Researcher: The target is a DUF6924 domain-containing protein from Streptomyces.

Target sequence: MNALPAVVGRDEFDALVVRTDYHDDVSWRAVTAALAQPWGDRGDGRYAAGLHLLDDPAWAEAGVDDVVAAVRADENLAVVFLADKTTMRTAHHALLAVTTLTREECEDDEDHRRLTEFGRSFRTVPAGVHDIHANLSIGNLGFEEYAAQAHDEPEGIYRIS

Starting nanobody sequence: EVQLVESGGGLVQPGRSLTLSCAASGFTSSSMAEGWYRQAPGKQRELVAAIAGGILYYADSVKGRFTISRDNAKNSIYLQMNSLRPEDTALYYCARGRGKYFASFNRYWGQGTQVTVSS

Backbone model:
Amino acid sequence: MNALPAVVGRDEFDALVVRTDYHDDVSWRAVTAALAQPWGDRGDGRYAAGLHLLDDPAWAEAGVDDVVAAVRADENLAVVFLADKTTMRTAHHALLAVTTLTREECEDDEDHRRLTEFGRSFRTVPAGVHDIHANLSIGNLGFEEYAAQAHDEPEGIYRIS
Amino acid sequence: EVQLVESGGGLVQPGRSLTLSCAASGFTSSSMAEGWYRQAPGKQRELVAAIAGGILYYADSVKGRFTISRDNAKNSIYLQMNSLRPEDTALYYCARGRGKYFASFNRYWGQGTQVTVSS
Repeated sequence: MNALPAVVGRDEFDALVVRTDYHDDVSWRAVTAALAQPWGDRGDGRYAAGLHLLDDPAWAEAGVDDVVAAVRADENLAVVFLADKTTMRTAHHALLAVTTLTREECEDDEDHRRLTEFGRSFRTVPAGVHDIHANLSIGNLGFEEYAAQAHDEPEGIYRIS
Repeated sequence: EVQLVESGGGLVQPGRSLTLSCAASGFTSSSMAEGWYRQAPGKQRELVAAIAGGILYYADSVKGRFTISRDNAKNSIYLQMNSLRPEDTALYYCARGRGKYFASFNRYWGQGTQVTVSS
């Protein structure tokens, strides 16, 4: 059932991108180039979290539930990003951001409804990956706040600017 | 069992500096998000600065003036506050977050240390 390999070598505060489509290496290289753009920066010179890319065919065609189950025990990973078929086939290369929080990790049913008011996933352009991950990791913004912003955008895609 | 103890607050004149310290004890996990919050009279508590591994955050109102840092050996975080202004007057809290969802019920808080900036 959940036969996916363990995530190995991820620094505990790195963002996590999981490649689940393995049919288009050219598009994947474009995605990774976009993800490599600097973040956290505006002249402050501050560190940003690193990025851990899972580029292993063992994850091919993994579903959202299977990916979340494989990573949910990590107490420092509030969100996971899937680079799936949609990511590869669209010009904006939007990744699927998925909350790793379970109902059991919420205070009550109302708290869980608030977390998932706009769904448990939303699309983000690659430039948004570090922004979303960093702010969730320090508790500055909630997952539902980003999902709400994406919901209000054309095509339902979170765009950093 | 778990404790966060802030120190270093006080009364200072505008333009001066203070360093706040927060010592953590009783925690079993070494990797958590940590931060400084402040609450001025009549205002809501606000995040001032945070650190989680390589992630750093500063509120716009303190960028360029405040610096957060962590000493893992001492299990402590610090807030260097330079060029203090009267609007920085507040009770400053150290916080440490557990779990993937950092709603208010998932954070540990210290008792706070008062910073007063007044001529």

Modeller: Every binding outcome here is computed from a predicted structure, and neither structures nor outcomes are measured.

Researcher: The first mutant changes the binder's glycine 99 to histidine, in CDR3. The glycine only grazes the target's Glu75. What happens?

Modeller: Predicted affinity is lower, so the starting design remains the current lead. The mutant cannot be placed reliably on the target. Perhaps there is too little room for a ring.

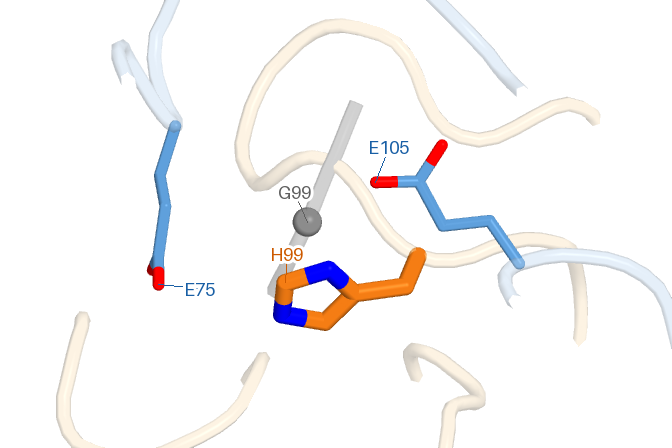
Glycine 99 to histidine, with the old residue gray, the new side chain orange, and the target's Glu75 and Glu105 blue. These views use one predicted model apiece and draw its polar contacts as dashes; the text counts only contacts that most of the models share.

Researcher: Suppose glycine 99 to histidine comes with tyrosine 57 to isoleucine. That CDR2 tyrosine rests against the target's Ile138 and Asn140.

Modeller: That is a far poorer predicted binder, again with an uncertain placement. Since histidine alone costs less, the tyrosine probably provides useful contact.

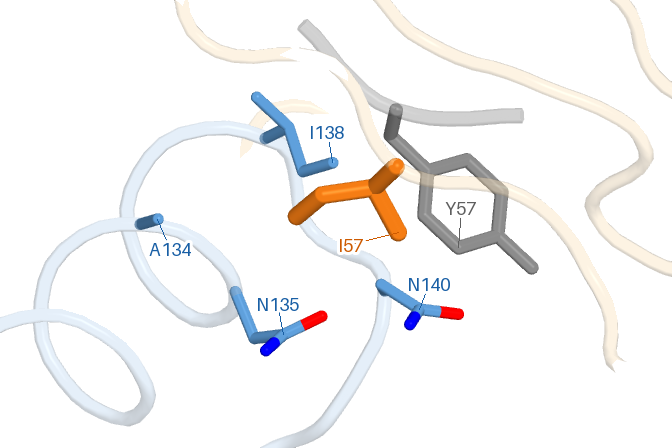
Tyrosine 57 to isoleucine, with the target's Ile138 and Asn140.

Researcher: What about glycine 99 to serine, at the same spot beside the target's Glu75?

Modeller: Predicted binding is greatly improved, and this becomes the current lead. The backbone of Ser99 hydrogen-bonds to the target's Glu75 backbone and to Asn76. The serine also nestles against Asn76 and Ser137, bonding to the latter's backbone. A small polar side chain seems to fit where histidine does not.

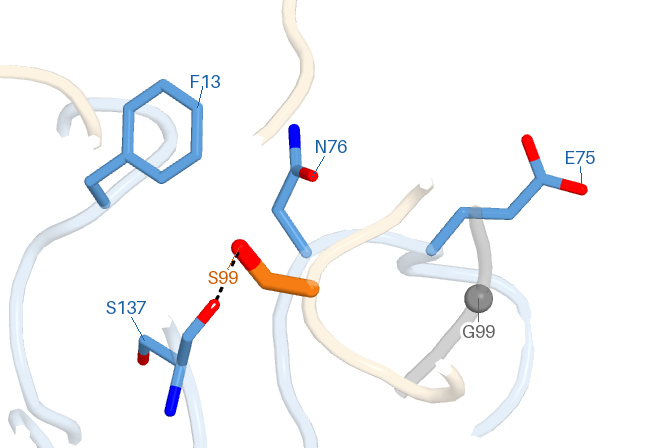
Glycine 99 to serine, with the old binder laid onto the new pose near the target's Glu75, Asn76 and Ser137.

Researcher: Next come arginine 98 to lysine and phenylalanine 102 to methionine, both in CDR3. The arginine forms a salt bridge with the target's Glu75, and the phenylalanine lies on its Ile138 and Gly139.

Modeller: The predicted loss is large, and no dependable pose emerges. Lysine keeps the charge and methionine the hydrophobicity, so shape may matter at either position or both.

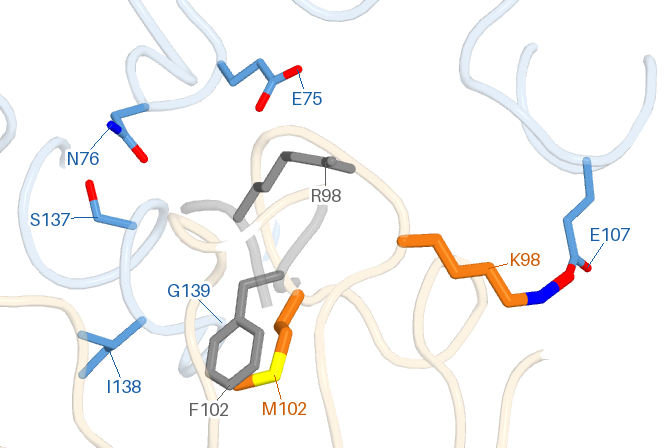
Arginine 98 to lysine and phenylalanine 102 to methionine, with the target's Glu75, Ile138 and Gly139.

Researcher: And serine 31 to leucine with leucine 56 to asparagine? Ser31, in CDR1, hydrogen-bonds to the target's Glu12 and, through its backbone, to Asn76. Leu56, in CDR2, skims the target's Gly45, Arg46 and Tyr47.

Modeller: The modelled interface deteriorates sharply. Leu31 touches the target's Glu12 and Phe13 without the serine's hydrogen bonds, and Asn56 just reaches its Arg42. The binder's Tyr57 gains a hydrogen bond to target Asn140, but Ile55 leaves target Ile138. Replacing a hydroxyl with hydrocarbon beside a carboxylate is a plausible cost, though neither mutation is isolated.

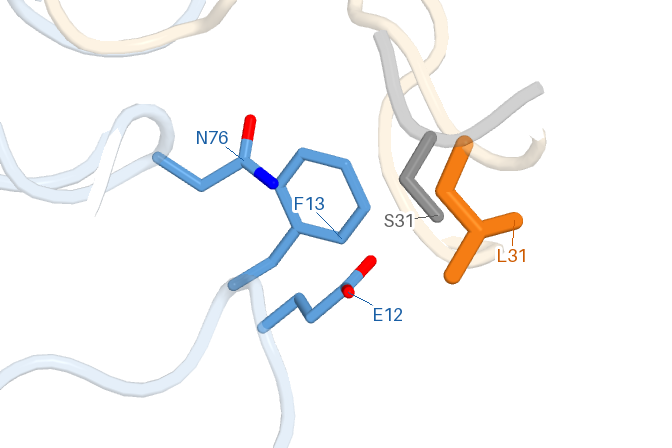
Serine 31 to leucine, with the target's Glu12, Phe13 and Asn76.

Researcher: In CDR2, take isoleucine 55 to asparagine and tyrosine 57 to asparagine. The isoleucine covers the target's Ala49, Ala134 and Ile138, and the tyrosine its Ile138 and Asn140.

Modeller: Predicted affinity is much lower. The pose is too uncertain to read, but this target patch is mostly nonpolar, and short amides would probably cover it poorly.

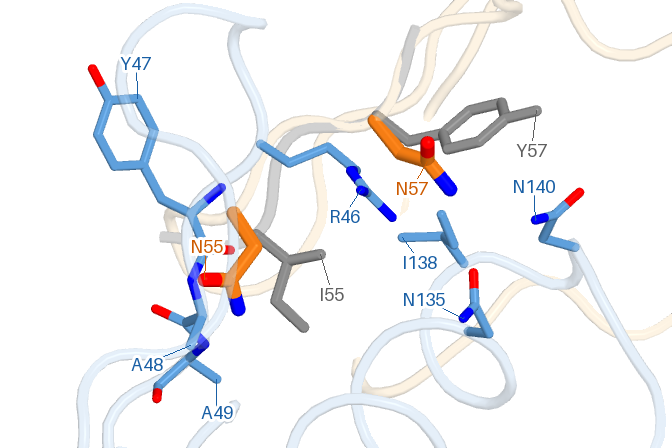
Isoleucine 55 to asparagine and tyrosine 57 to asparagine, laid onto the earlier pose near the target's Ala49, Ile138 and Asn140.

Researcher: How does isoleucine 55 to phenylalanine fare alone on that patch?

Modeller: It is a poorer predicted binder. Phe55 keeps the target's Ala134 but loses Ala49 and Ile138, although the binder's Tyr57 gains a hydrogen bond to target Asn140. Hydrophobicity is apparently not enough, and the branched side chain seems to fit better than a flat ring.

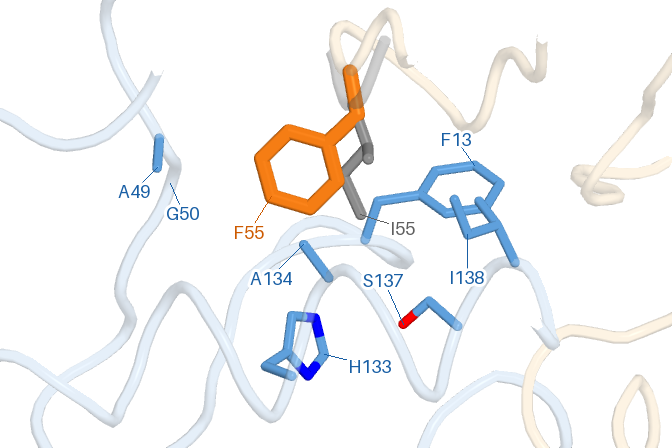
Isoleucine 55 to phenylalanine, with the target's Ala49, Ala134 and Ile138.

Researcher: Consider glycine 53 to tyrosine in CDR2, with alanine 103 to leucine and phenylalanine 105 to arginine in CDR3. On the target, the glycine brushes Phe13, the alanine lightly meets Leu136, Gly139, Leu141 and Gly142, and the phenylalanine sits against Cys106 and Glu107.

Modeller: Predicted binding is strongly reduced, with no trustworthy placement. Enlarging the small residues could crowd the interface, or the new charge could be unwelcome. The causes cannot be separated.

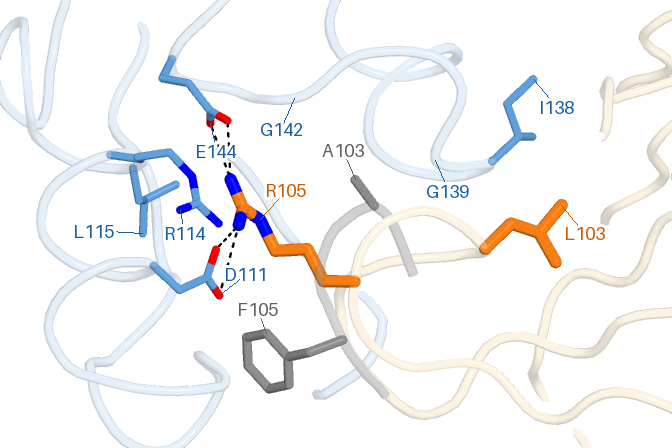
Alanine 103 to leucine and phenylalanine 105 to arginine, with the target's Asp111, Arg114 and Gly139.

Researcher: What of lysine 100 to threonine? This CDR3 lysine hydrogen-bonds to the target's backbone at Arg72, Glu75 and Thr100, lies along Glu75, Leu77, Ala78, Thr100 and Leu101, and forms a salt bridge with Glu105.

Modeller: It brings a large predicted loss. The threonine retains only the target's Ala78, and the salt bridge from binder Lys63 to target Asp44 also goes. The site appears to need lysine's reach and a positive tip for its carbonyls and carboxylate.

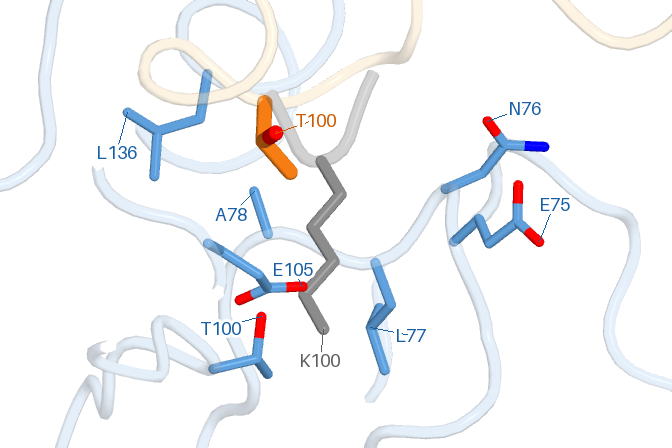
Lysine 100 to threonine, with the target's Glu75, Ala78 and Glu105.

Researcher: Another mutant combines glycine 53 to tryptophan, alanine 103 to serine and serine 104 to phenylalanine. The old residues make only faint contact, respectively with the target's Phe13, the region around Gly139, and Leu101.

Modeller: This is a much poorer predicted binder, and its pose is unresolved. One of the added rings may not fit, but no contacts are available to confirm that.

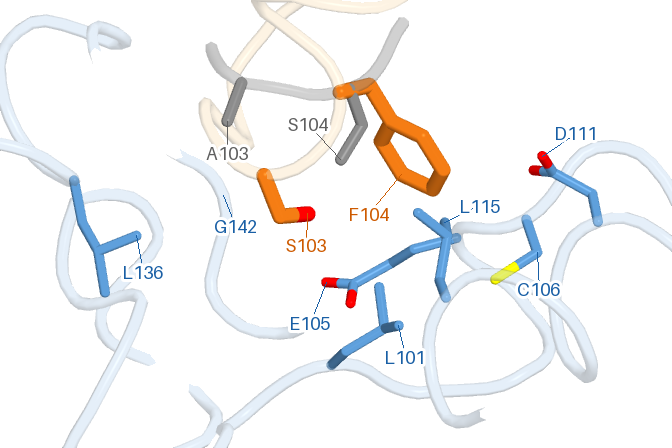
Alanine 103 to serine and serine 104 to phenylalanine, with the target's Leu101, Cys106 and Leu136.

Researcher: How about alanine 52 to isoleucine, isoleucine 55 to valine and phenylalanine 105 to tyrosine? The CDR2 alanine abuts the target's Phe13, the isoleucine its Ala49, Ala134 and Ile138, and the phenylalanine its Cys106 and Glu107.

Modeller: Predicted affinity is far lower, without a credible bound arrangement. Extra bulk at 52 and shorter reach at 55 are both possible causes.

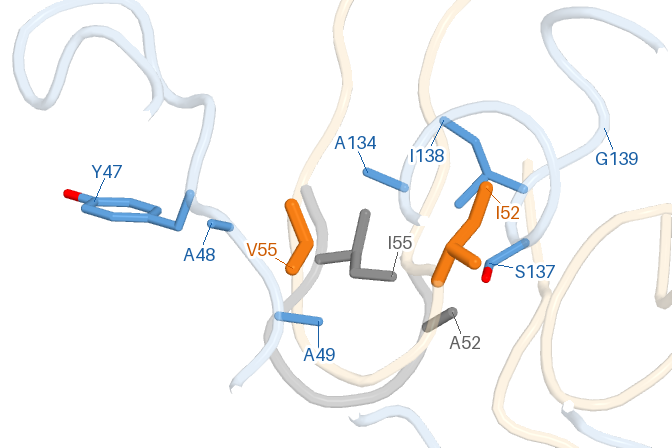
Alanine 52 to isoleucine and isoleucine 55 to valine, laid onto the earlier pose near the target's Ala49, Ala134 and Ile138.

Researcher: Suppose phenylalanine 105 to tyrosine comes instead with glycine 54 to leucine and leucine 56 to alanine. Both CDR2 residues make glancing contact around the target's Tyr47.

Modeller: The modelled interface deteriorates badly. Tyr105 meets the target's Glu107 and hydrogen-bonds to Asp111, while Leu54 finds no lasting partner and Ala56 grazes target Tyr47. The binder's Ile55 and Lys63 lose the target's Ile138 and Asp44, respectively. A shift in CDR2 may outweigh the new bond.

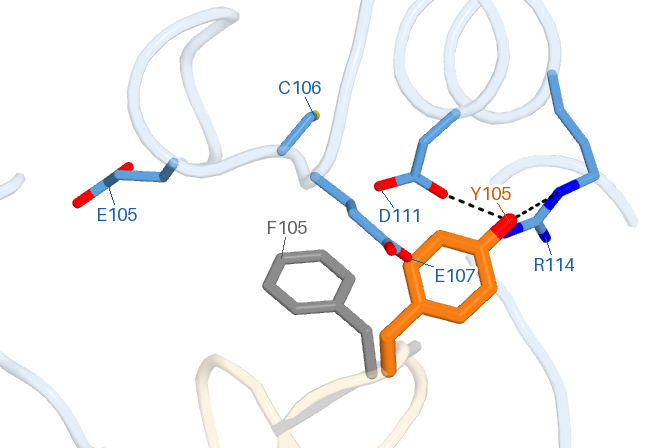
Phenylalanine 105 to tyrosine, with the target's Cys106, Glu107 and Asp111.

Researcher: Now take serine 31 to asparagine, methionine 32 to tyrosine and arginine 98 to glutamine. The serine bonds to the target's Glu12 and Asn76, the CDR1 methionine brushes its Phe13, and the arginine pairs with its Glu75.

Modeller: Predicted binding is greatly reduced, and the placement is unreliable. Glutamine cannot keep the salt bridge, which may contribute, but the CDR1 mutations could matter too.

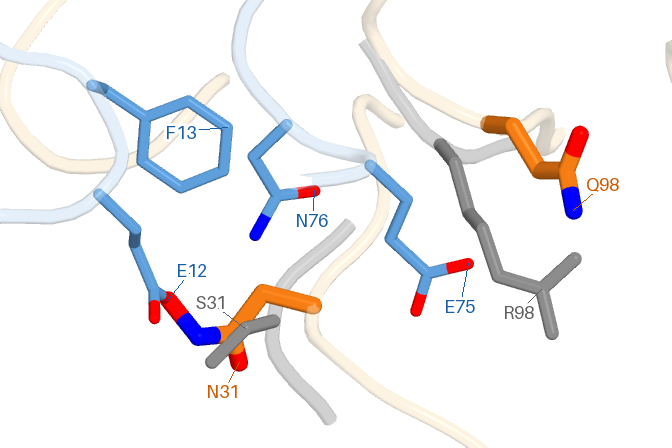
Serine 31 to asparagine and arginine 98 to glutamine, with the target's Glu12, Glu75 and Asn76.

Researcher: What about methionine 32 to tryptophan, glycine 54 to serine and alanine 103 to tyrosine? These residues only skim the target, at Phe13, at Tyr47 and Ala48, and around Gly139, respectively.

Modeller: Predicted affinity is higher, and all three mutations enter the current lead. Tyr103 lies across the target's Gly139, Asn140, Leu141 and Gly142 and hydrogen-bonds to Glu145. Trp32 still only skims target Phe13, Ser54 has no consistent contact, and Ser31 now also presses against target Glu12. The tyrosine's wider coverage may help, but the gain belongs to the combination.

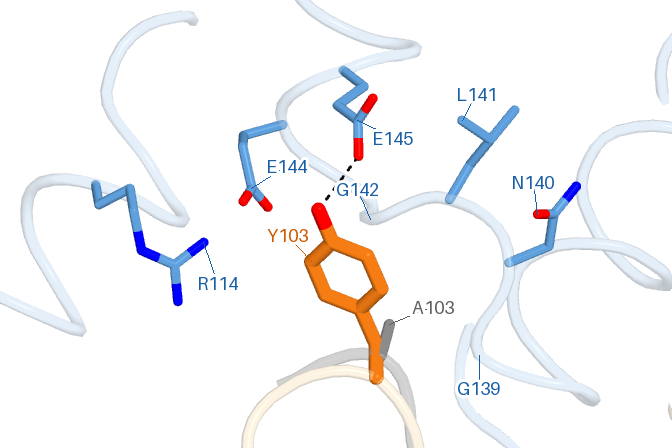
Alanine 103 to tyrosine, with the target's Gly139, Asn140, Leu141, Gly142 and Glu145.

Researcher: From there, consider alanine 52 to arginine, isoleucine 55 to valine and arginine 98 to asparagine. The alanine touches the target's Phe13, the isoleucine its Ala134 and Ile138, and the arginine still pairs with its Glu75.

Modeller: A large predicted loss follows, with no settled pose. Crowding at 52, less nonpolar coverage at 55 and the missing charge at 98 could each play a part.

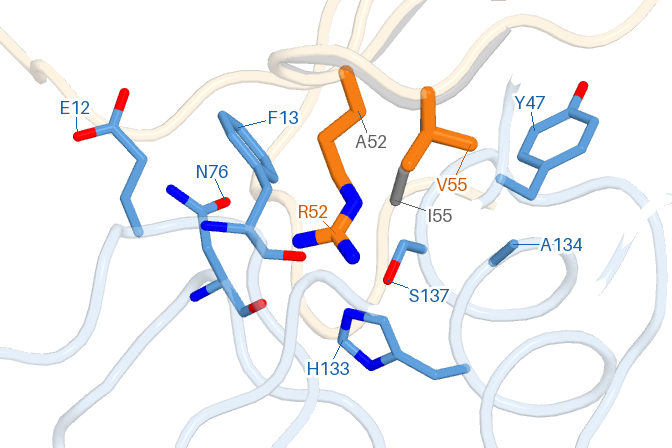
Alanine 52 to arginine and isoleucine 55 to valine, laid onto the earlier pose near the target's Phe13 and Ala134.

Researcher: And tyrosine 57 to arginine, serine 99 to isoleucine and tyrosine 103 to isoleucine? Tyr57 rests on the target's Ile138 and Asn140, Ser99 bonds to its Glu75, Asn76 and Ser137, and Tyr103 spans its Gly139 to Gly142 and bonds to Glu145.

Modeller: The mutant is a far poorer predicted binder. Arg57 keeps only target Ile138. Ile99 touches the target's Phe13, Asn76 and Ser137, and Ile103 its Gly139, Leu141 and Gly142, but neither forms hydrogen bonds. The binder's Ser31 also loses its bond to target Asn76, and framework Leu47 leaves target Asn140. The lost polar contacts probably account for some of the drop.

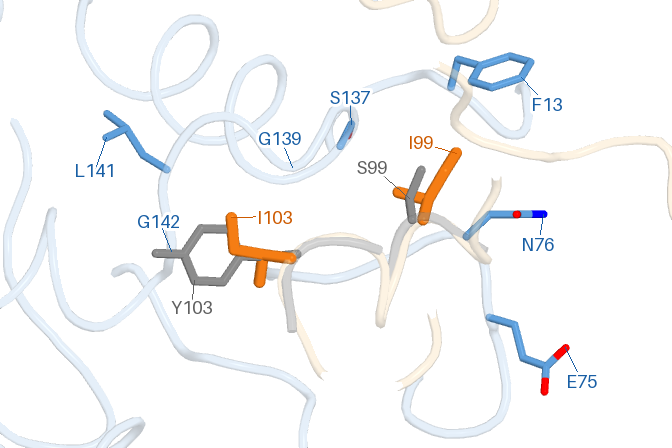
Serine 99 to isoleucine and tyrosine 103 to isoleucine, with the target's Asn76, Ser137 and Leu141.

Researcher: What happens with tyrosine 103 to serine and serine 104 to leucine? The tyrosine has those same contacts, including target Glu145, while Ser104 has no stable partner.

Modeller: The modelled interface improves, making this the current lead. The Ser103 backbone hydrogen-bonds to the target's Arg114, and Leu104 settles against its Leu101 and Cys106. The binder's Ala33, Phe102 and Phe105 gain contact with the target's Phe13, Ser137 and Arg114, respectively, while Lys100 leaves target Leu77 and Tyr101 loses a hydrogen bond to target Glu105. A smaller residue at 103 may let leucine reach a nonpolar patch, though neither mutation appears alone.

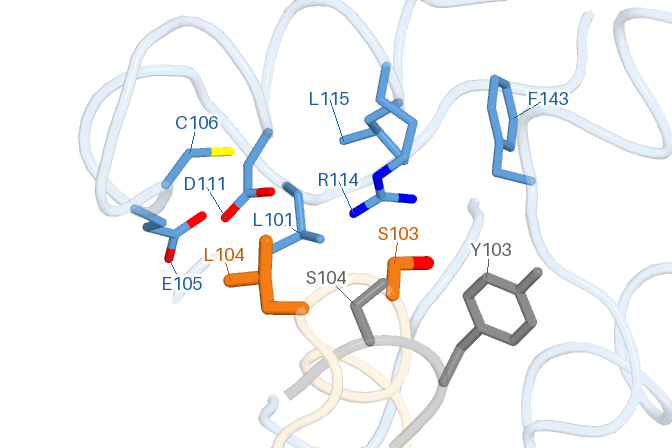
Tyrosine 103 to serine and serine 104 to leucine, with the target's Leu101, Cys106 and Arg114.

Researcher: How does serine 99 to glycine fare here? The serine still bonds to the target's Glu75, Asn76 and Ser137.

Modeller: Predicted binding is reduced, so the current lead stays. Glycine keeps the backbone bonds to the target's Glu75 and Asn76, but loses the bond to Ser137 and the snug fit against Asn76 and Ser137. Binder Lys100 picks up the target's Asn76, Leu77 and Ala78, yet Ser103 and Phe105 lose target Arg114, and Arg107 loses its bond to the target's Gly139 backbone. The serine side chain may help position the rest of CDR3.

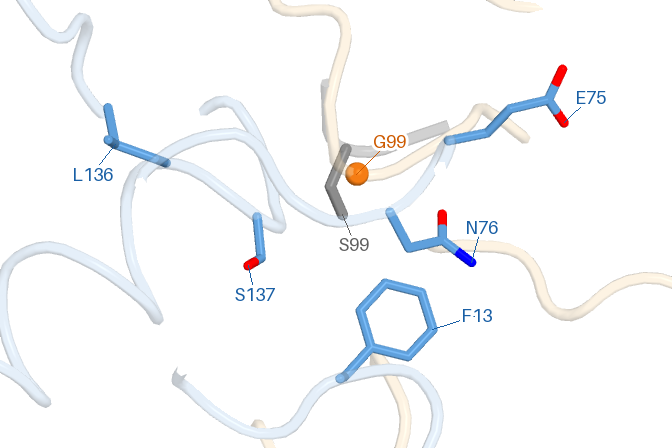
Serine 99 to glycine, with the target's Glu75, Asn76 and Ser137.

Researcher: Which design ranks best overall?

Modeller: The current lead, which has a confidently modelled interface and much higher predicted affinity than the start. Its net mutations are methionine 32 to tryptophan, glycine 54 to serine, glycine 99 to serine, alanine 103 to serine and serine 104 to leucine.

Its sequence is: EVQLVESGGGLVQPGRSLTLSCAASGFTSSSWAEGWYRQAPGKQRELVAAIAGSILYYADSVKGRFTISRDNAKNSIYLQMNSLRPEDTALYYCARGRSKYFSLFNRYWGQGTQVTVSS

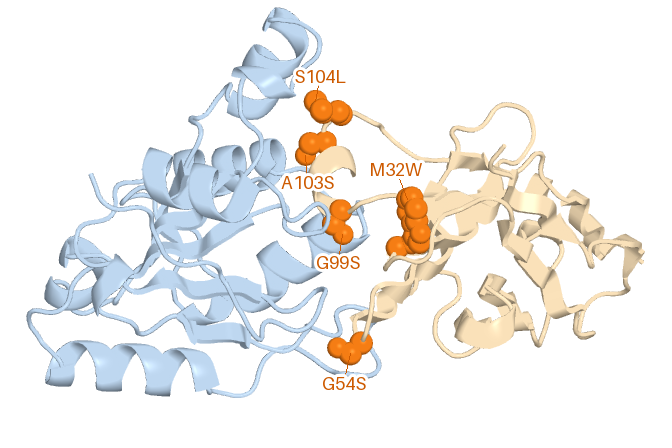
The whole final complex, with the target pale blue, the binder pale orange and side chains that differ from the start as orange spheres.

Researcher: What does this target want from a binder?

Modeller: The predictions favor a CDR3 with a small hydroxyl side chain at 99, beside the target's Asn76 and Ser137, and a long, positive lysine at 100, reaching its Glu105. In CDR2 they favor branched, nonpolar isoleucine at 55, against the target's Ala134 and Ile138. Single mutations support each of these choices.

The evidence elsewhere comes from combinations. It favors Arg98 for the salt bridge to target Glu75, aromatic Tyr57 and Phe102 around target Ile138, Ser31 bonding to target Glu12, and Ser103, Leu104 and Phe105 facing the target's Leu101, Cys106 and Arg114.

The predictions argue against glycine or histidine at binder position 99, a short neutral residue at 100 and phenylalanine at 55. More tentatively, they disfavor polar replacements at 55 and 57 and bulk at 52 or 53, where small residues sit close to the target's Phe13.